# Tuning an antibody Fv against a Chlorobaculum HD domain-containing protein

The starting design was an antibody Fv, made of heavy chain (HC) and light chain (LC) variable domains, set against an HD domain-containing protein from Chlorobaculum. All structures and binding outcomes described here were computed, and none was measured.

Target sequence: MKADNEQVSMADALIDPWLSVIGRDFEGYRNHCRRVFLFGCALAGKDGDNQQKIAIAAAYHDLGIWTDGTFDYLGPSKRLARAYLESIGKTDWADEIEAMIENHHKLGPWSCNPAWLVEPFRQADWIDVTFGARNFGLPRRYILEIQGRYPNAGYHPALARLTFERMKTHPKDPLPMFKW

Starting Fv: VH: QVQLLESGGKLVKPGGSLRLSCAASGFTFSDSAMIWIRQAPGKGLEWISYIFPYTDRTIYADSLMGRFTISRDNAKNSLYLQMNSLRTEDTAVYYCAREILRRSGGRYRYSIIPHWGQGTLVTVSS VL: DIVMTQSPLSLPVTPGEPASISCRSSQSLLNGNGNNLLEWYLQKPGQSPQLLIYLASNRFSGVPDRFSGSGSGTDFTLKISRVEAEDAGVYYCMQTDSALSTFGGGTKVEIK

Predicted complex (target, then binder):
Amino acid sequence: MKADNEQVSMADALIDPWLSVIGRDFEGYRNHCRRVFLFGCALAGKDGDNQQKIAIAAAYHDLGIWTDGTFDYLGPSKRLARAYLESIGKTDWADEIEAMIENHHKLGPWSCNPAWLVEPFRQADWIDVTFGARNFGLPRRYILEIQGRYPNAGYHPALARLTFERMKTHPKDPLPMFKW
Amino acid sequence: QVQLLESGGKLVKPGGSLRLSCAASGFTFSDSAMIWIRQAPGKGLEWISYIFPYTDRTIYADSLMGRFTISRDNAKNSLYLQMNSLRTEDTAVYYCAREILRRSGGRYRYSIIPHWGQGTLVTVSS
Amino acid sequence: DIVMTQSPLSLPVTPGEPASISCRSSQSLLNGNGNNLLEWYLQKPGQSPQLLIYLASNRFSGVPDRFSGSGSGTDFTLKISRVEAEDAGVYYCMQTDSALSTFGGGTKVEIK
């Protein structure tokens, strides 16, 4: 029997409604979210709240790129995640999930409120963005297995294309998500 | 009960080819990563190839120089090793093995190899 | 490749006495979770290898408690507190950090 964290249906249920908004980048984003979800669960453990929180953060963390058409997407992504949490009666999770989204690109580790899933989620995104060059203690064969199961499908090229498109309209601020 | 049974080992001349088989039972074969490991007479153990579940992606030891191909047939619960351009240094017992990815404390995965076949002897000699 | 070096190559032991086997890796096996990606296997005469220890120090199911593993980073030790006749064989350490694992050269334990 497969381990429960290898089933990505929880993340898919959150991502799939956004197909028409994400458009041509959908497969790449969905696979990115699937990989980040599985890596996050592997880092944090798979108790019921952890899996659901990681799935929500994964589905929403970059979503503002497409819903608002902006690389300043952390704000829009957090707003969408909060709205979703309100719709399911989980507003008590909002501060944690917004922190997961806000800090997922940070270079340094998260140390505030270590009971929150911010650091495991940050590490999960870094595993994926670096193609597994940063592994944060996950076995290399496990990372390779997940990458094979859920291929990149154009995710990193899509980020490059979207950066170029922003340069046409914001030539001096192409990467606002880093909050220089 | 997990069983792995290798077959096909025999005497082959240098430059020849040979296909090894491993029949698996007692577990869901299609969900498992599988391994070939060899042991030359009087020598240690060497991982030579690995095949992932689902995608059938493969990894090979550099020492094989592209001469061997690992494959699987999930419908037959069988693992294969096609060996070409055999050399005397390929003389070894070849083991089929199954990797299990487990969790420690519910948080992270680690790899173990708890299931091995009995091995099949390949002799490459003129 | 991560090179695994074992010592001694051969270890004659009197039944009932302790045995100690060293394994050194060419790079740290300590992962970011504080776990050492090191395993120990025993190959008894005429048999295939069997798993003894995983994550450097955890006994696999059914392994007697006279076997213990220790060490961290690059230096690891397998100890048998009281060697029995059935413990004869070749002991291998194996790293699990790379895409293909590598074994140490083995330590032959002989019962005198």

Numbering runs sequentially along each chain and follows no antibody convention. Antibody residues carry HC or LC, and other residues belong to the target.

The Fv sat over a target loop and the helix that follows it. Target R141 lay against HC W47 and HC Y50, formed a salt bridge with HC E99, and made hydrogen bonds with HC S111 and CDR-L3. CDR-H2 ran along target L144, E145, G148 and R149, while CDR-H3 covered Y142 and reached toward A44. Each round was built on, and compared with, the best design so far, called the reference.

## Round 1: HC R109Y

HC R109Y improved predicted affinity for the target and became the reference. In CDR-H3, the arginine had rested against target Y142. The tyrosine lay against target M1, A42 and P139 instead, while HC R107 lost its contact with target A44. Those new partners have nonpolar side chains, so a flat, uncharged ring probably suited them better than a flexible, charged arginine.

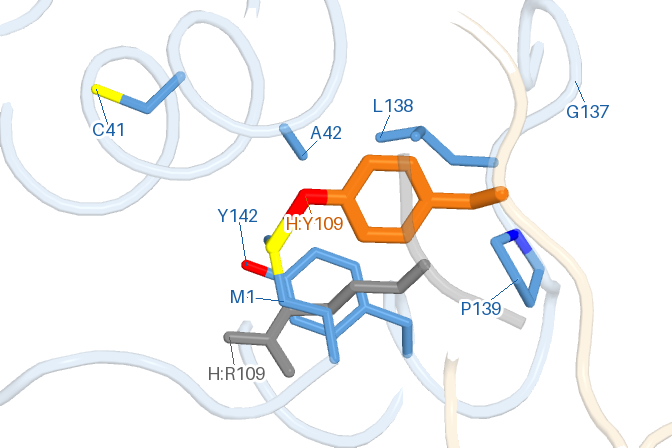
HC R109Y, with the old side chain in gray, the new one in orange, and target residues including M1, A42, P139 and Y142 in blue. Throughout, dashed lines are the polar contacts of just the one model drawn; the description keeps to bonds found in a majority of the models.

## Round 2: HC R103Q/LC N33S

HC R103Q/LC N33S seemed to leave affinity intact in the model, and the reference stayed. HC R103 in CDR-H3 had hydrogen-bonded to the backbone of target A42, which the glutamine only grazed. In CDR-L1, the asparagine had skimmed target F136 and G137, whereas the serine bonded to the F136 backbone. The loss and the gain may have cancelled, or neither bond may have mattered much.

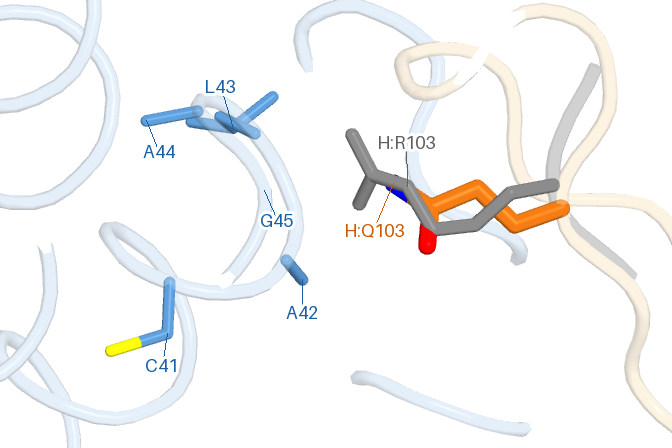
HC R103Q beside target residues C41 to G45.

## Round 3: HC Y109R/HC S111I

Swapped into the reference, HC Y109R/HC S111I did not appreciably alter predicted binding and was not kept. The restored arginine still touched target A42 and P139, but lost M1 and came near the like charge of target K46. HC L101 also lost target M1. At HC 111, a hydrogen bond to target R141 gave way to isoleucine packing against P139. Since tyrosine had outperformed arginine in round 1, the isoleucine may have made up the difference, though it was never tried alone.

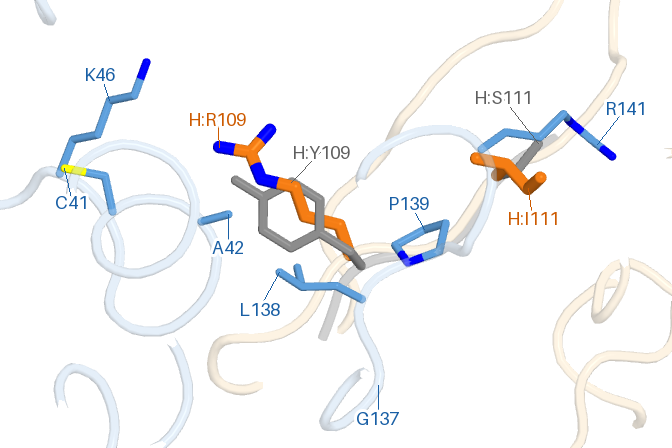
HC Y109R/HC S111I among target residues including A42, K46, P139 and R141.

## Round 4: HC L101F/LC A99L

HC L101F/LC A99L raised predicted affinity, and both substitutions were carried forward. The CDR-H3 leucine had touched target M1, P139 and Y142. The phenylalanine kept P139 and Y142 and traded M1 for R141. In CDR-L3, the new leucine retained the alanine's backbone hydrogen bond to target R141 and added packing against R140.

CDR-H2 shifted as well: HC Y54 gained contact with target E145 and a hydrogen bond to R149, while HC T55 moved from R149 to G148. Larger nonpolar side chains plausibly filled the space around target R141 better, but the gain belonged to the pair.

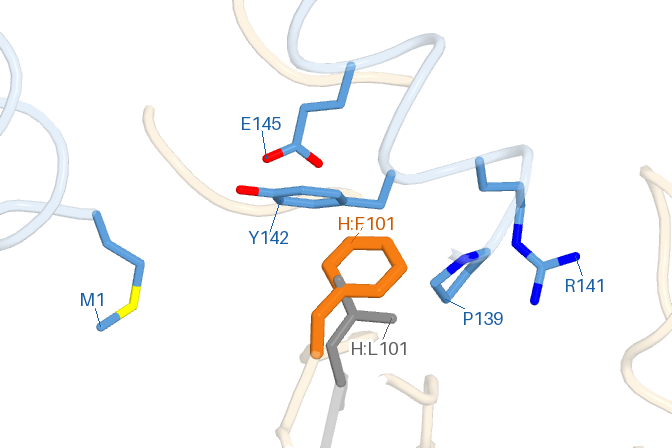
HC L101F with target M1, P139, R141, Y142 and E145.

## Round 5: HC Y54K/HC F101G

HC Y54K/HC F101G appeared to diminish computed affinity sharply and was discarded. The variant could not be placed reliably on the target, so its contacts were unknown. HC Y54 had lain against target E145 and R149, and HC F101 against P139, R141 and Y142. Glycine left no side chain to fill the latter site, and lysine risked repulsion from target R149. Either could have contributed.

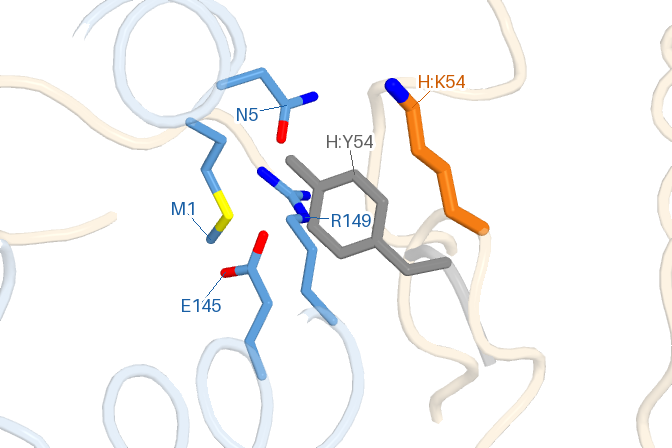
HC Y54K with target M1, N5, E145 and R149.

## Round 6: HC F101L/LC S101D

Introduced into the reference, HC F101L/LC S101D greatly impaired predicted binding and was rejected. The leucine kept target P139 and Y142 but lost the ring's contact with R141. In CDR-L3, the aspartate formed a salt bridge with target R141, which the serine had only brushed. HC I59 gained contact with that arginine, but HC W47 lost it, and the bond from HC Y54 to target R149 disappeared.

The new salt bridge thus accompanied a much poorer prediction. Burying a carboxylate costs favorable interactions with water, which may have added to the loss of the ring.

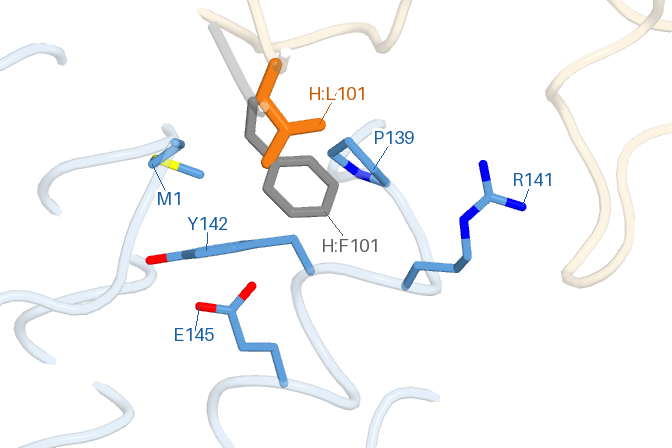
HC F101L with target M1, P139, R141, Y142 and E145.

## Round 7: HC F52S/HC Y54D

HC F52S/HC Y54D weakened predicted affinity and was set aside. HC F52 had spanned target R141, L144 and E145, but the serine scarcely reached E145. The aspartate gave up the tyrosine's packing and hydrogen bond and made only glancing contact with target R149, despite their opposite charges. HC E99 also ended up near the like charge of target E145. Small polar groups apparently could not replace the broad CDR-H2 rings along this helix.

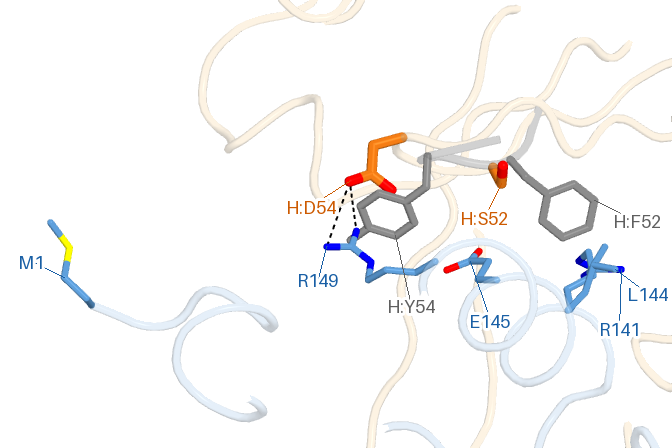
HC F52S/HC Y54D with target residues including R141, L144, E145 and R149.

## Round 8: HC F52Y/LC N31L

HC F52Y/LC N31L seemed to reduce affinity severely in the model, and the reference was retained. No dependable binding arrangement emerged. LC N31 in CDR-L1 had only skimmed target G137, while HC F52 had been well seated against R141, L144 and E145. Tyrosine adds just a hydroxyl, but a snug site may offer it neither room nor a partner. This pair could not separate that possibility from an effect of the leucine.

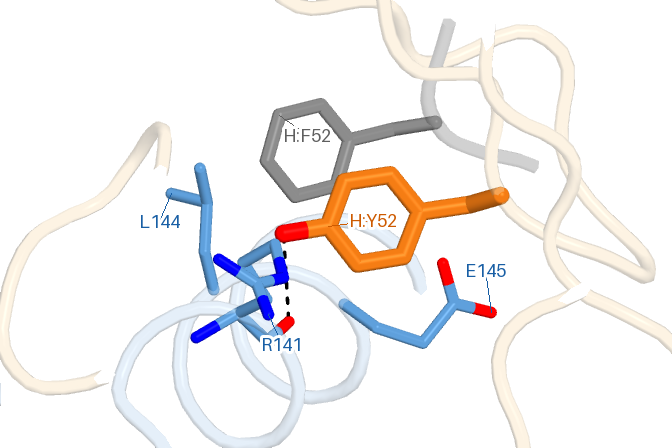
HC F52Y with target R141, L144 and E145.

## Round 9: HC R57Y/HC R103H

Placed in the reference, HC R57Y/HC R103H made little difference to predicted binding and was not adopted. HC R57 in CDR-H2 had been in marginal contact with target L144, and the tyrosine found no consistent partner. At HC 103, the histidine kept the arginine's contact with target G45, added K46, and hydrogen-bonded to the backbone of C41 and A42. As in round 2, changing the bonds here brought no net benefit, perhaps because water competes well at the rim of an interface.

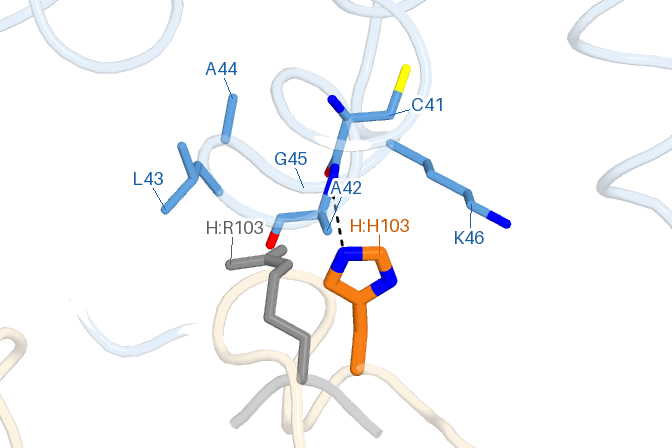
HC R103H beside target residues C41 to K46.

## Round 10: HC Y50T

HC Y50T lowered predicted affinity drastically and was dropped. The CDR-H2 tyrosine had packed against target R141, which the short threonine hardly reached. HC Y54 also lost target E145, though HC R57 gained L144. Because this substitution came alone, the loss could be assigned to HC 50. An aromatic face can support an arginine through stacking and cation–π attraction, and that support was probably what went missing.

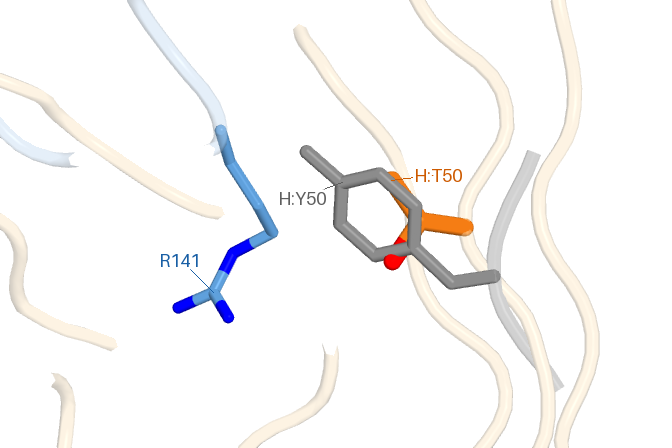
HC Y50T with target R141.

## Round 11: HC Y109F/LC L99F

HC Y109F/LC L99F appeared to preserve computed affinity without improving it, so the reference stood. The HC phenylalanine touched target A42, L138, P139 and Y142, just as the tyrosine had in the reference, suggesting that the hydroxyl was dispensable. The LC phenylalanine kept the contact with target R140 and the backbone bond to R141, and also reached L144. That extra bulk was accommodated without evident reward.

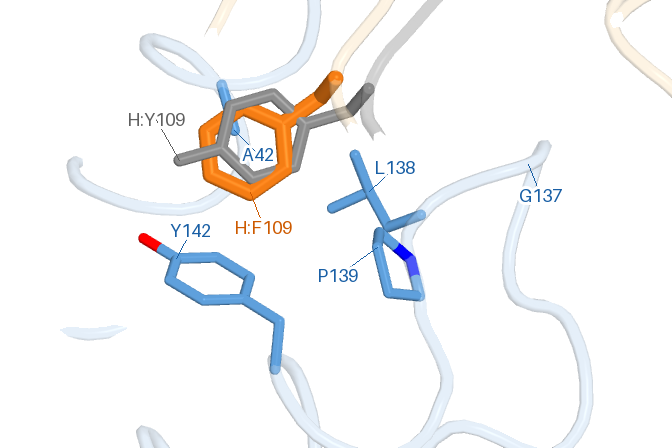
HC Y109F with target residues including A42, L138, P139 and Y142.

## Round 12: LC T96D

Added to the reference, LC T96D left predicted binding essentially unchanged and was not carried forward. The CDR-L3 threonine had made no lasting contact with the target, whereas the aspartate formed a salt bridge with target R141. That arginine was already paired with HC E99, so another acid may have gained only enough to repay the cost of shedding water.

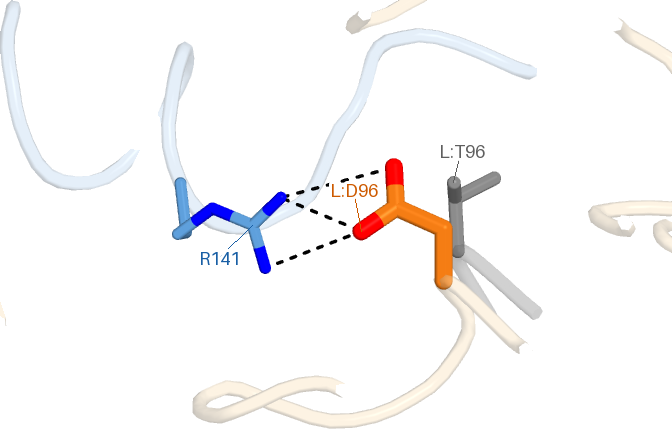
LC T96D with target R141.

## Round 13: HC Y50I/LC S101I

HC Y50I/LC S101I cut predicted affinity heavily and was discarded. The model gave no trustworthy placement for this variant. The substitutions removed the HC ring that had supported target R141 and put a branched, nonpolar group where the LC serine had lightly touched it. Round 10 suggested that losing the ring could have been enough, leaving the LC isoleucine's share uncertain.

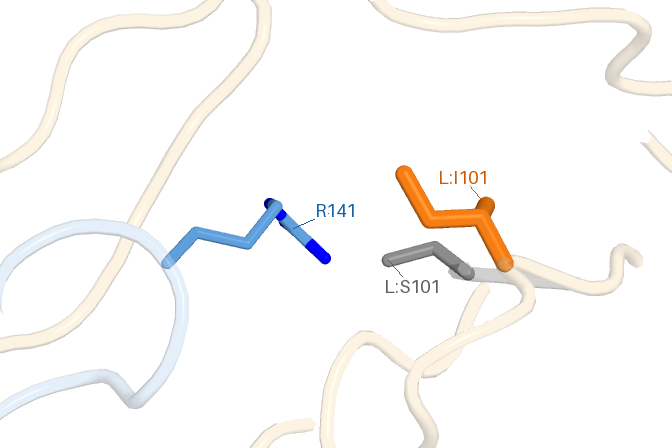
LC S101I with target R141, the variant overlaid on the earlier design's pose.

## Round 14: HC F52Y/LC L100Y

HC F52Y/LC L100Y seemed to diminish modelled affinity greatly and was not kept. HC Y52 touched the same target residues as the phenylalanine, namely R141, L144 and E145. LC 100 in CDR-L3 only grazed target R141 as either leucine or tyrosine. HC W47 lost its contact with that arginine, but the contacts otherwise did not explain so large a drop. HC F52Y had also been present in round 8, which cast suspicion on its hydroxyl without isolating it.

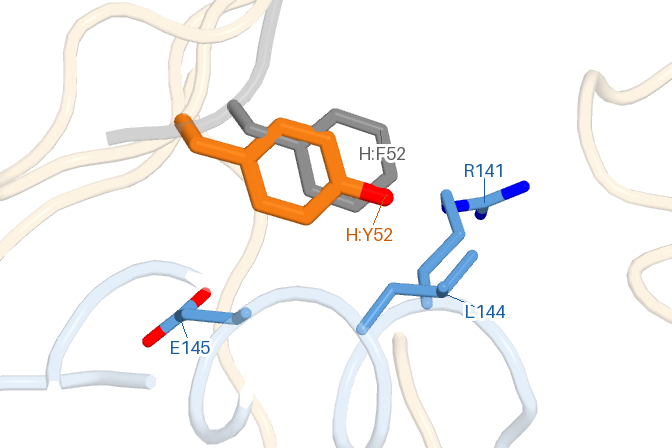
HC F52Y alongside target R141, L144 and E145.

## Round 15: HC F52E/HC E99Y

Built into the reference, HC F52E/HC E99Y severely impaired predicted binding and was rejected. Its position on the target could not be established. The glutamate replaced a well-packed ring with a negative charge at a site bordering target E145. The tyrosine removed the CDR-H3 acid that had formed a salt bridge with target R141. Both were plausible causes of the loss.

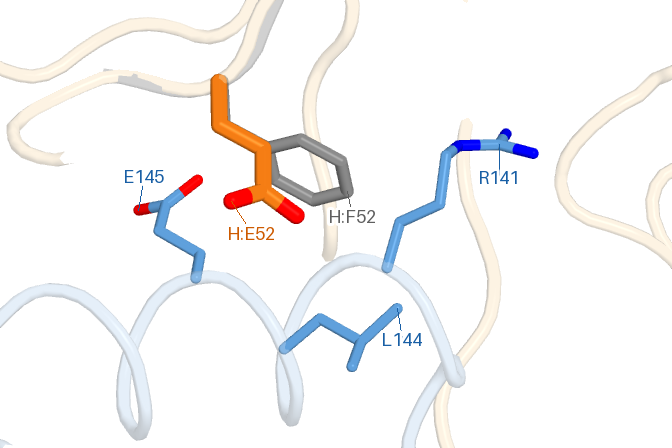
HC F52E with target R141, L144 and E145, the variant superimposed on the earlier design's pose.

## Round 16: HC T55S/HC Y108H

HC T55S/HC Y108H improved predicted affinity and became the new reference. The CDR-H2 serine lay against target G148, as the threonine had, and HC 108 in CDR-H3 had no persistent target contact before or after. Elsewhere, HC R103 gained a hydrogen bond to the backbone of target A44, and LC N33 settled against G137. The substituted residues' own contacts did not explain the gain, which may have come from subtle repositioning of the loops.

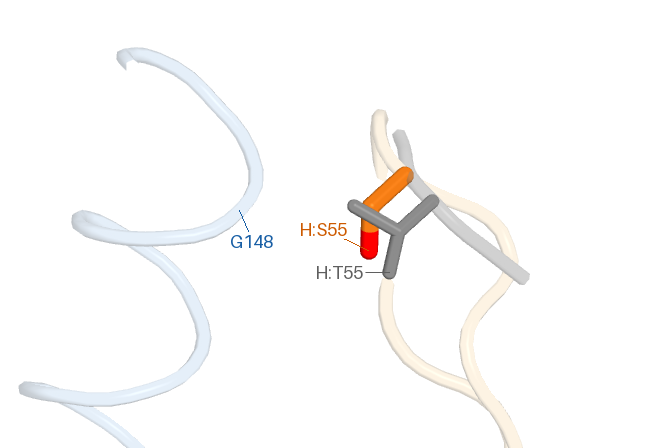
HC T55S with target G148.

## Round 17: HC Y50S/HC R98L

HC Y50S/HC R98L appeared to weaken computed affinity drastically, and the reference stayed. The serine retained only a trace of the tyrosine's contact with target R141. At the base of CDR-H3, the leucine lost the arginine's faint contact with target M1. HC R57 and HC I59 gained target contacts, but HC Y54 lost its bond to target R149 and LC N33 left G137. The result agreed with the other replacements of HC Y50, although the leucine may also have contributed.

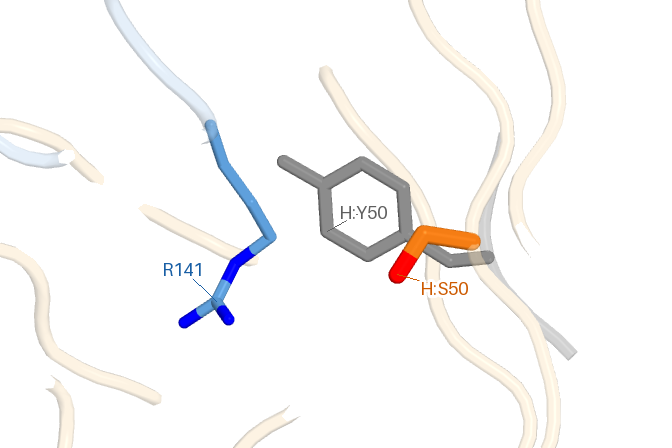
HC Y50S with target R141.

## The final design

The best design came from round 16 and carried HC T55S/HC L101F/HC Y108H/HC R109Y/LC A99L. Its predicted binding was far better than that of the starting Fv, and its interface was modelled with confidence.

Final Fv: VH: QVQLLESGGKLVKPGGSLRLSCAASGFTFSDSAMIWIRQAPGKGLEWISYIFPYSDRTIYADSLMGRFTISRDNAKNSLYLQMNSLRTEDTAVYYCAREIFRRSGGRHYYSIIPHWGQGTLVTVSS VL: DIVMTQSPLSLPVTPGEPASISCRSSQSLLNGNGNNLLEWYLQKPGQSPQLLIYLASNRFSGVPDRFSGSGSGTDFTLKISRVEAEDAGVYYCMQTDSLLSTFGGGTKVEIK

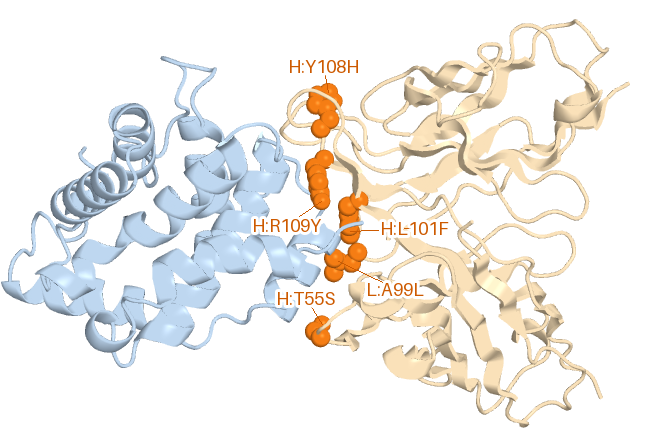
The whole final complex, with the target in pale blue, the Fv in pale orange, and side chains that differ from the start as orange spheres.

## What this target wants from a binder

The predictions favored enclosing target R141 with aromatic side chains at HC W47, Y50, F52 and F101, together with a salt bridge from HC E99 and hydrogen bonds from CDR-L3. The evidence was most direct for HC Y50, while HC F52, E99 and F101 were changed only in pairs.

Around that center, the predictions favored a ring at HC 109 over target A42, L138, P139 and Y142, with tyrosine or phenylalanine both fitting. They also supported a sizable nonpolar residue at LC 99 and tyrosine at HC 54 against target E145 and R149. HC S55 and HC H108 were favored together for reasons that remained unclear, and HC 57 and HC 103 appeared tolerant of change.

The predictions argued against smaller, nonaromatic residues at HC 50 and against stripping the rings from HC 52, 54 or 101. Even tyrosine at HC 52 was suspect. Extra acids beside target R141 and extra hydrogen bonds near A42 brought no predicted gain, so the favored approach was to preserve the close aromatic fit around R141 and extend nonpolar packing beside it.